# Fitting a helical minibinder to an XRE family regulator

Look first at the cysteine. It is the only one in our target, an XRE family transcriptional regulator from Adlercreutzia, and it sits in a mostly helical site that mixes small hydrophobic side chains with acidic ones. Our binder has 94 residues and three helices. Every structure and outcome you will meet is a computed estimate, presumably reasonable but never measured.

Here is the target: MPRIGETGEFYRPVIDDAVLAYTAVHRINMDDFARDVMGMAPGTFSAKRRGLREFSLGETAKLARITGFSLDEAVCLGDGGAA

And here is the starting binder: MKKKEIEKELKEFKKLKEEFKKLFKEYKRVAKETGAPEIVENAMRRFKRIKEMAKSGSLKKIKRAKAMLKALMKRLKFFIKAYKEKKEEEEEKQ

This is the structural model for those sequences.
């Protein structure tokens, strides 16, 4: 039975928008955000942003706290955004 | 009875759309100042999808489109606020 990562996939673009906004405001690049803010190898973070790997629940909660998105709002926007 | 509730919900959605358009003008300005044009394109894409959902005529979908638009507006407001706070912080250090 194939594994479905629908929650991560359908709201992942909302997370990505929040990360892009954070890095723009704080004038850091994505590799620096991955290493210094998330404590994650840039390649790993890139794979997760692209949807090749999923963010864990803990990673998602950390992203929400740091970048100021609400998980409820991310689910709301992502649920209507599937293409 | 259903038609009347649908008309009420659409009127409220239209008000939110006008508020969004004003907010989006500020969002675009701030995004250009921070060098992040992709977040503008993403927000507009989401807004267009929200509008299409509201056009369905379904009461359930109109209410959902309202909730989605409120959520999108909160995200735009958060970004604008974060930018203004960072800018104020930088000016205090000069």
């Amino acid at each position: 039975m194939p594994r479905i990562g629908e929650t991560g996939e359908f709201y992942r673009p909302v997370i990505d928008d929040a990360v892009l906004a954070y890095t723009a405001v704080h004038r850091i690049n994505m590799d620096d955000f991955a290493r210094d803010v998330m404590g994650m190898a840039p390649g790993t973070f890139s794979a997760k942003r692209r949807g090749l790997r999923e963010f864990s629940l803990g990673e998602t909660a950390k992203l929400a706290r740091i970048t100021g998105f609400s998980l409820d709002e991310a689910v709301c926007l992502g649920d209507g955004g599937a293409a | 009875m259903k038609k009347k509730e649908i008309e009420k919900e659409l009127k409220e959605f239209k008000k939110l759309k006008e508020e969004f358009k004003k907010l989006f003008k500020e969002y675009k300005r701030v995004a250009k100042e921070t060098g992040a044009p992709e977040i503008v394109e993403n927000a507009m894409r989401r807004f267009k999808r929200i509008k299409e959902m509201a056009k369905s005529g379904s009461l359930k979908k109109i209410k959902r489109a309202k909730a989605m638009l409120k959520a999108l507006m909160k995200r735009l407001k958060f970004f604008i606020k974060a930018y203004k706070e960072k800018k104020e912080e930088e000016e205090e250090k000069q």

The binder's third helix supplies most of the contacts, reaching from the target's Cys76 and Asp79 across to its Val25 and Arg27. The second helix faces target Asp17 and Leu20, and the first touches target Ala24. Each step makes replacements in the best design so far and is judged against it.

## Step 1: Thr34Val and Met68Gln

Predicted affinity rises, and we keep both replacements. In the first helix, valine packs against target Ala24 as threonine did. In the third, methionine only rested against target Cys76 and Gly80, whereas glutamine packs on Cys76 and Leu77 and hydrogen-bonds to the backbone of Cys76 and Asp79. An amide plausibly suits that exposed backbone, though the valine may share the credit.

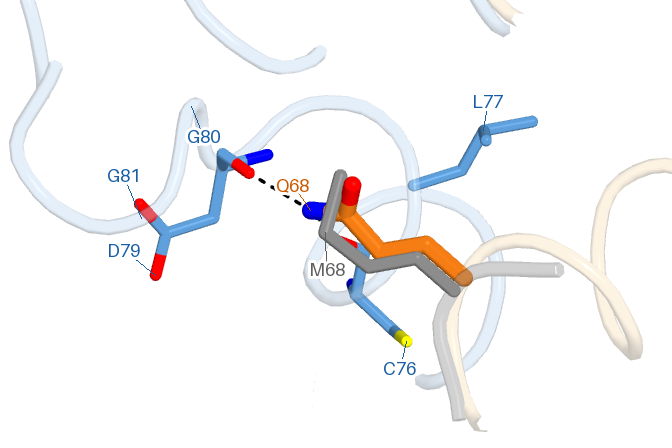
Met68Gln beside target Cys76, Leu77 and Asp79, with the old side chain gray, the new one orange and target residues blue. The close-ups each come from a single predicted structure, whose polar contacts are dashed; the text goes by what most predictions agree on, which may be fewer bonds.

## Step 2: Glu90Asp

Predicted affinity holds level, so we leave this aside. Near the end of the third helix, glutamate only grazes target Arg27, and the shorter aspartate makes no steady contact. There seems little to lose here.

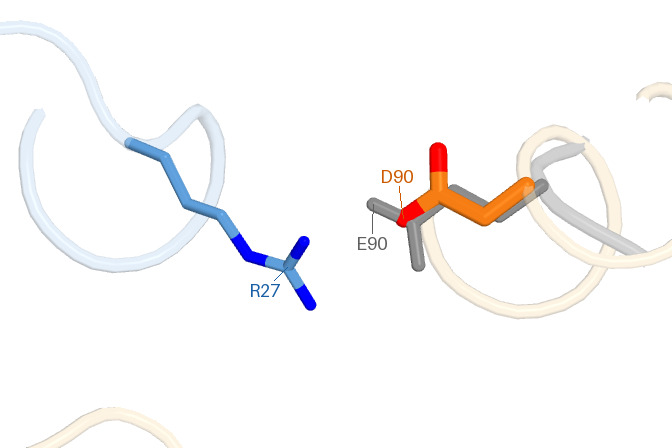
Glu90Asp with target Arg27.

## Step 3: Arg64Asn, Arg75Val, Phe78Gln and Phe79Trp

Predicted affinity falls sharply, and the binder can no longer be placed with confidence. Consider what these third-helix residues were doing. Arg75 hydrogen-bonded to the backbone of target Thr67 and packed against Phe69. The binder's Phe78 covered target Thr67 and Gly68, its Phe79 covered target Ala21 and Val25, and its Arg64 brushed target Asp79. With so much disturbed, we cannot single out a cause.

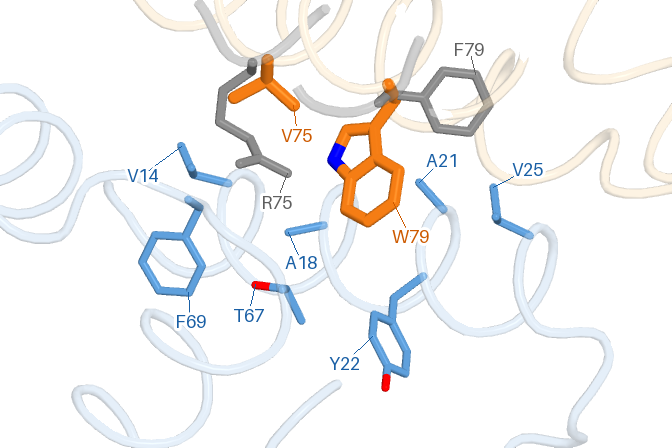
Phe79Trp and Arg75Val among target Ala18, Ala21, Val25, Thr67 and Phe69.

## Step 4: Arg75Tyr and Tyr83Gln

Here predicted affinity falls steeply, again with no reliable placement. The binder's Tyr83 had hardly any contact with target Val25, so suspicion turns to position 75. A rigid ring probably cannot copy the way arginine reaches the target's backbone.

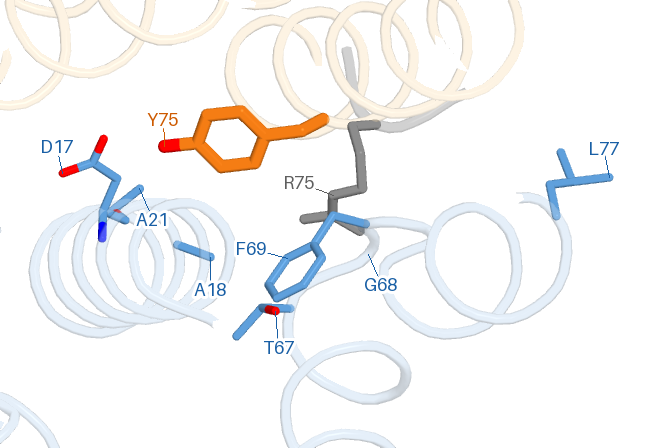
Arg75Tyr with target Ala18, Thr67, Gly68 and Phe69.

## Step 5: Leu72Phe and Arg75Leu

The result is a large fall in predicted affinity and an uncertain binding position. Phenylalanine may crowd target Leu77, where the binder's Leu72 packed, and leucine at 75 has no side-chain hydrogen bond to offer. These three collapses all remove Arg75, which suggests an anchor, although it is never replaced alone.

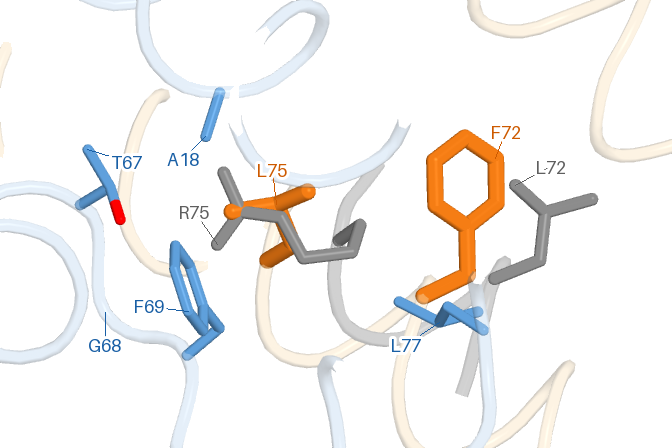
Arg75Leu and Leu72Phe near target Thr67, Phe69 and Leu77.

## Step 6: Glu38Ala and Lys86Glu

Predicted affinity falls. In the second helix, alanine gives up a faint contact with target Leu20. In the third, glutamate keeps lysine's packing on target Val25 and adds a hydrogen bond to His26. The contacts don't explain the loss, though added negative charge may be unwelcome against an acidic target.

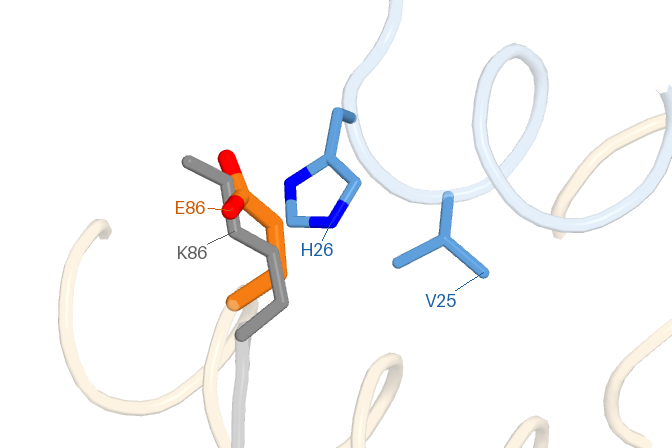
Lys86Glu beside target Val25 and His26.

## Step 7: Asn42Thr

This single replacement makes predicted affinity fall. From the second helix, asparagine both packs against target Asp17 and hydrogen-bonds to it, while threonine keeps only the packing. We can infer that the amide is better placed to meet the carboxylate.

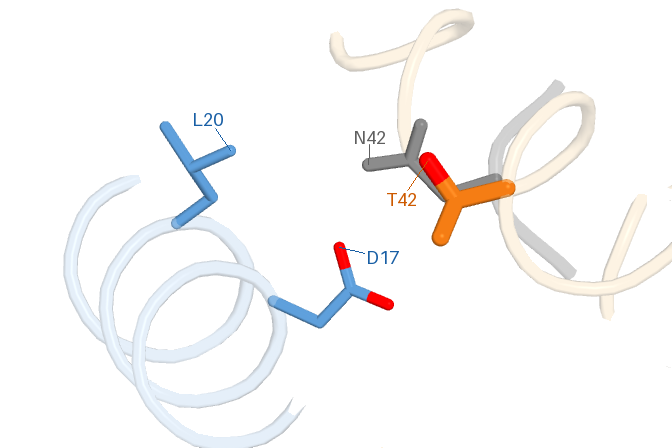
Asn42Thr with target Asp17 and Leu20.

## Step 8: Leu69Ile and Phe79Val

Predicted affinity rises, and the pair goes forward. Binder position 69 has no steady target contact before or after. Valine at 79 keeps target Ala21 but lets go of Val25, as does the binder's Lys86. So the contacts don't account for the gain. Perhaps a smaller side chain lets the helix settle more comfortably, or the isoleucine helps indirectly.

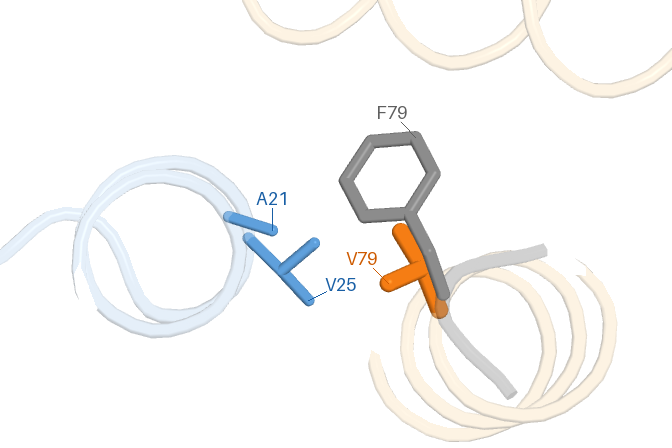
Phe79Val facing target Ala21 and Val25.

## Step 9: Arg46Glu

With this charge reversal, predicted affinity falls. The second-helix arginine packed against target Leu77 and hydrogen-bonded to its backbone, whereas glutamate merely grazes target Val14. Binder Arg64 and Gln68 also lose their bonds to target Asp79, and binder Arg75 gains a salt bridge to target Asp17. A likely problem is putting an acid near Asp17 and backbone carbonyls.

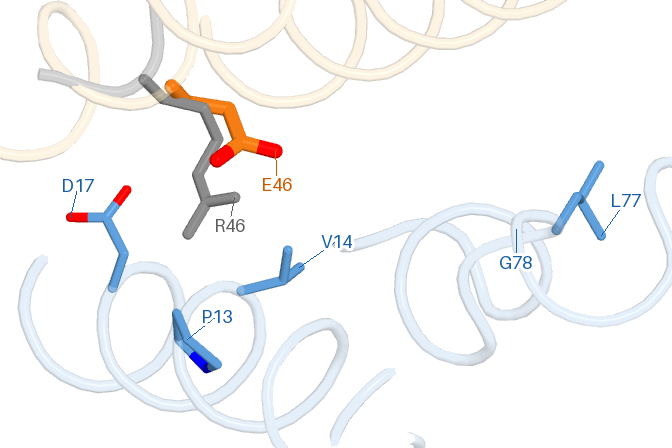
Arg46Glu among target Val14, Asp17 and Leu77.

## Step 10: Phe78Tyr

One added hydroxyl, and predicted affinity rises; we keep it. Tyrosine covers target Thr67 and Gly68 just as phenylalanine did. The new hydrogen bond comes from a neighbour, binder Arg75, which now reaches the backbone of target Gly68. A more polar side chain may suit this edge, where helix turns into loop.

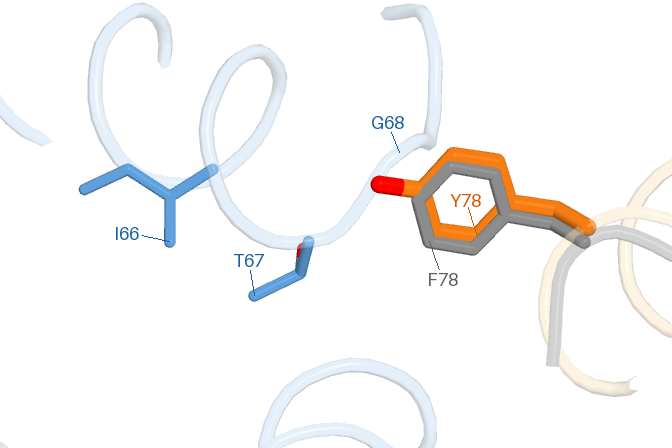
Phe78Tyr with target Ile66, Thr67 and Gly68.

## Step 11: Ala82Met and Lys86Gln

Predicted affinity is essentially unchanged, and neither replacement is kept. Both original third-helix residues only skimmed the target around Val25. Methionine now packs against target Tyr22, Val25 and His26, while glutamine packs on Val25 and hydrogen-bonds to His26. Notice that a fuller interface need not improve the prediction.

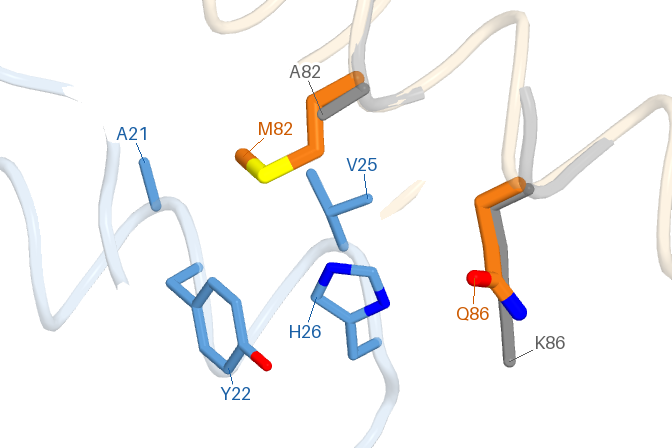
Ala82Met and Lys86Gln beside target Tyr22, Val25 and His26.

## Step 12: Val34Phe and Met53Ser

We see predicted affinity fall. Phenylalanine meets the same target residues as valine, Ala24 and Val25, and binder position 53 has no steady contact either way. The contacts leave the cause open: the ring may be too bulky, or serine may weaken the second helix.

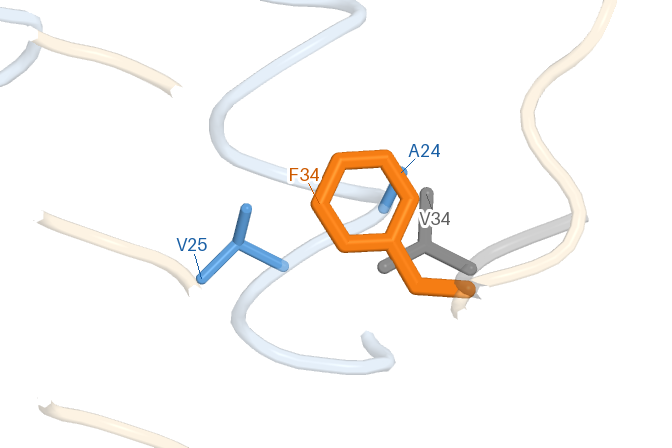
Val34Phe against target Ala24 and Val25.

## Step 13: Arg46Leu and Arg64Leu

Predicted affinity stays about where it was, so the arginines remain. Leucine at 46 loses the hydrogen bond to target Leu77 and hardly touches it. Leucine at 64 loses a salt bridge to target Asp79, and binder Arg75 releases target Gly68. Those bonds appear dispensable, which suggests that glutamate's charge was the trouble in step 9.

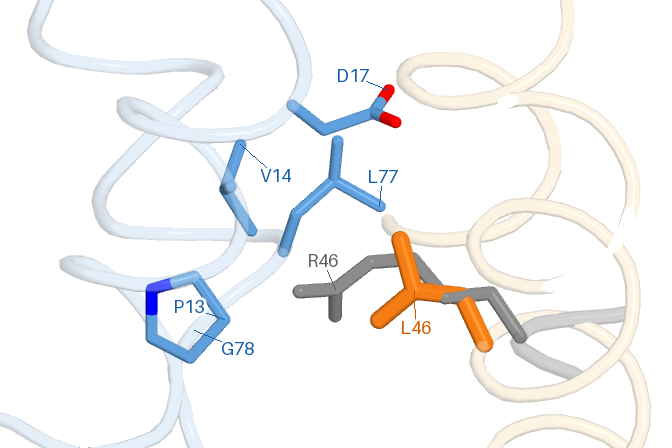
Arg46Leu with target Val14, Asp17 and Leu77.

## Step 14: Glu18Lys, Tyr78Asn, Ala82Met and Glu90Asp

Predicted affinity rises, and all four are carried forward. Asparagine at 78 trades ring packing for a direct hydrogen bond to the backbone of target Gly68, while binder Arg75 loses its bond to target Thr67. Methionine at 82 fills in against target Tyr22 and Val25. Position 90 makes a salt bridge to target Arg27 in this comparison with either acid.

The binder's Lys18, in the first helix, has no steady target contact but makes the binder more positive. Since Met82 and Asp90 each appeared in a neutral step, Asn78 and Lys18 are tempting explanations, but nothing isolates them.

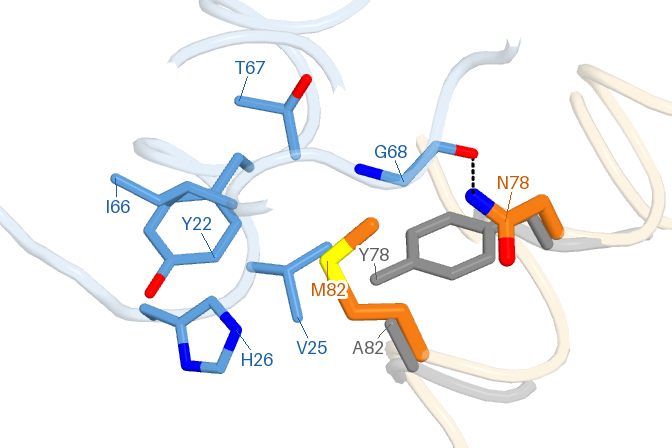
Tyr78Asn and Ala82Met near target Tyr22, Val25, Thr67 and Gly68.

## Step 15: Asn42Gln, Arg46His, Arg64Glu and Ala71Pro

Predicted affinity falls a long way, and the binder shifts on the target. Gln42 loses the hydrogen bond to target Asp17, His46 loses the one to target Leu77, and Glu64 makes no steady contact. Proline at 71 keeps target Glu73 but loses Leu77, and binder Arg75 takes over the Glu73 salt bridge from binder Lys74. Proline could well distort the third helix, though the blame cannot be divided.

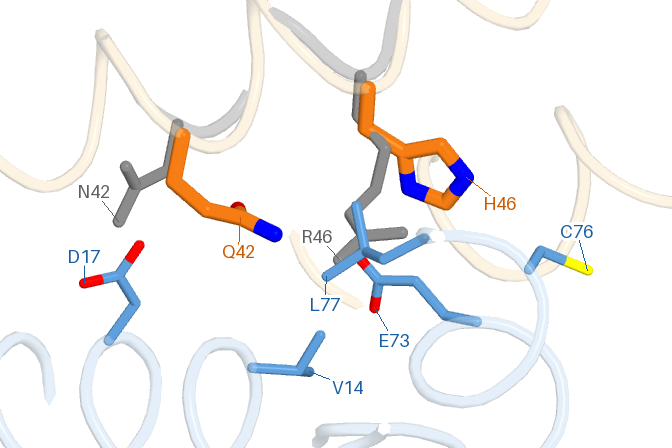
Arg46His and Asn42Gln with target Asp17, Glu73 and Leu77, the old binder laid onto the new pose.

## Step 16: Glu38Asp, Asn42Ser, Gln68Val and Ala71Ile

Together these make predicted affinity fall. Valine at 68 forfeits glutamine's backbone hydrogen bonds to target Cys76 and Asp79. Serine at 42 still bonds to target Asp17 but no longer packs on it, and aspartate at 38 loses touch with target Leu20. Isoleucine at 71 adds packing on target Cys76, evidently without compensating. The loss of Gln68 is a plausible contributor.

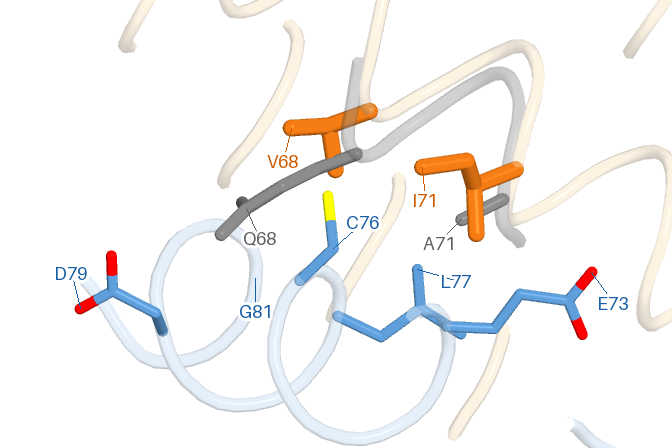
Ala71Ile and Gln68Val beside target Glu73, Cys76, Leu77 and Asp79.

## Step 17: Glu38Gln and Arg46Leu

Predicted affinity shows no real change, and we keep neither. Glutamine packs against target Leu20, which glutamate only brushed, while leucine again gives up the bond to target Leu77. Binder Arg75 lets go of target Gly68 as binder Asn78 gains a bond to target Thr67. Position 46 again seems to tolerate leucine.

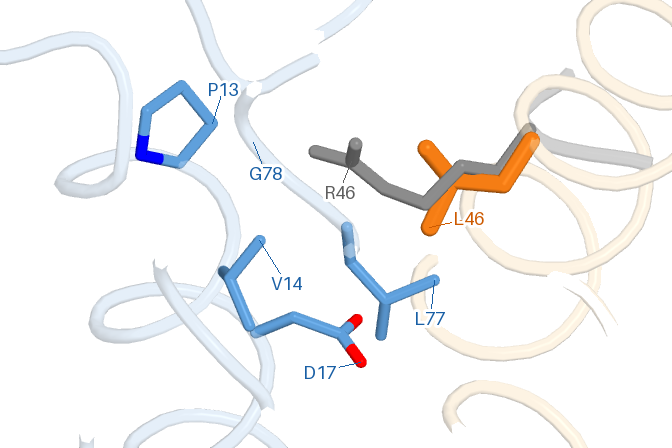
Arg46Leu near target Pro13, Asp17 and Leu77.

## What this target asks of a binder

The best design overall comes from step 14, with a confidently modelled interface and predicted affinity far above the start. It carries Glu18Lys, Thr34Val, Met68Gln, Leu69Ile, Phe78Asn, Phe79Val, Ala82Met and Glu90Asp.

Here is its sequence: MKKKEIEKELKEFKKLKKEFKKLFKEYKRVAKEVGAPEIVENAMRRFKRIKEMAKSGSLKKIKRAKAQIKALMKRLKNVIKMYKEKKEEDEEKQ

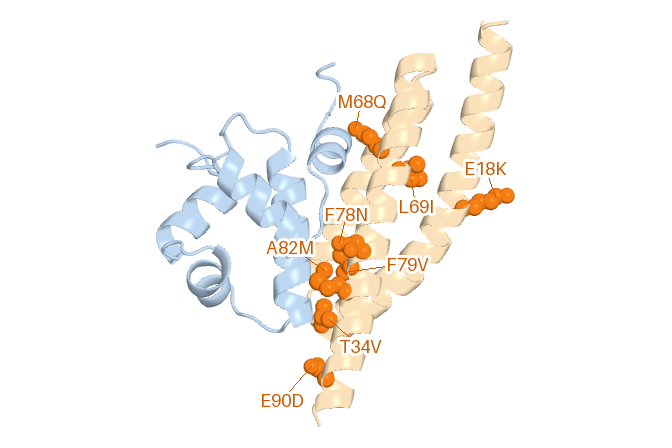
The whole final complex, with the target pale blue, the binder pale orange and side chains that differ from the start as orange spheres.

The predictions favor polar side chains that reach the target's exposed backbone. Keep binder Arg75, which packs on target Ala18 and Phe69 and bonds to Gly68. Put glutamine at 68 for the backbone of target Cys76 and Asp79, and asparagine or tyrosine at 78 for the Gly68 edge. Opposite target Asp17, they favor asparagine at 42. Binder Lys74 and Asp90 supply salt bridges to target Glu73 and Arg27, though the latter seems less important.

On the hydrophobic stretch from target Leu20 to Val25, the favored designs use aliphatic side chains: the binder's Val34, Ile39 and Val79, with Met82 alongside. Binder position 46 appears to accept arginine or leucine.

The predictions argue against an acid at 46 and threonine at 42. Less directly, because other replacements came with them, they warn against removing Arg75 or Gln68, adding rings at 34 or 72, enlarging the ring at 79, placing glutamate at 86, and putting proline into the third helix.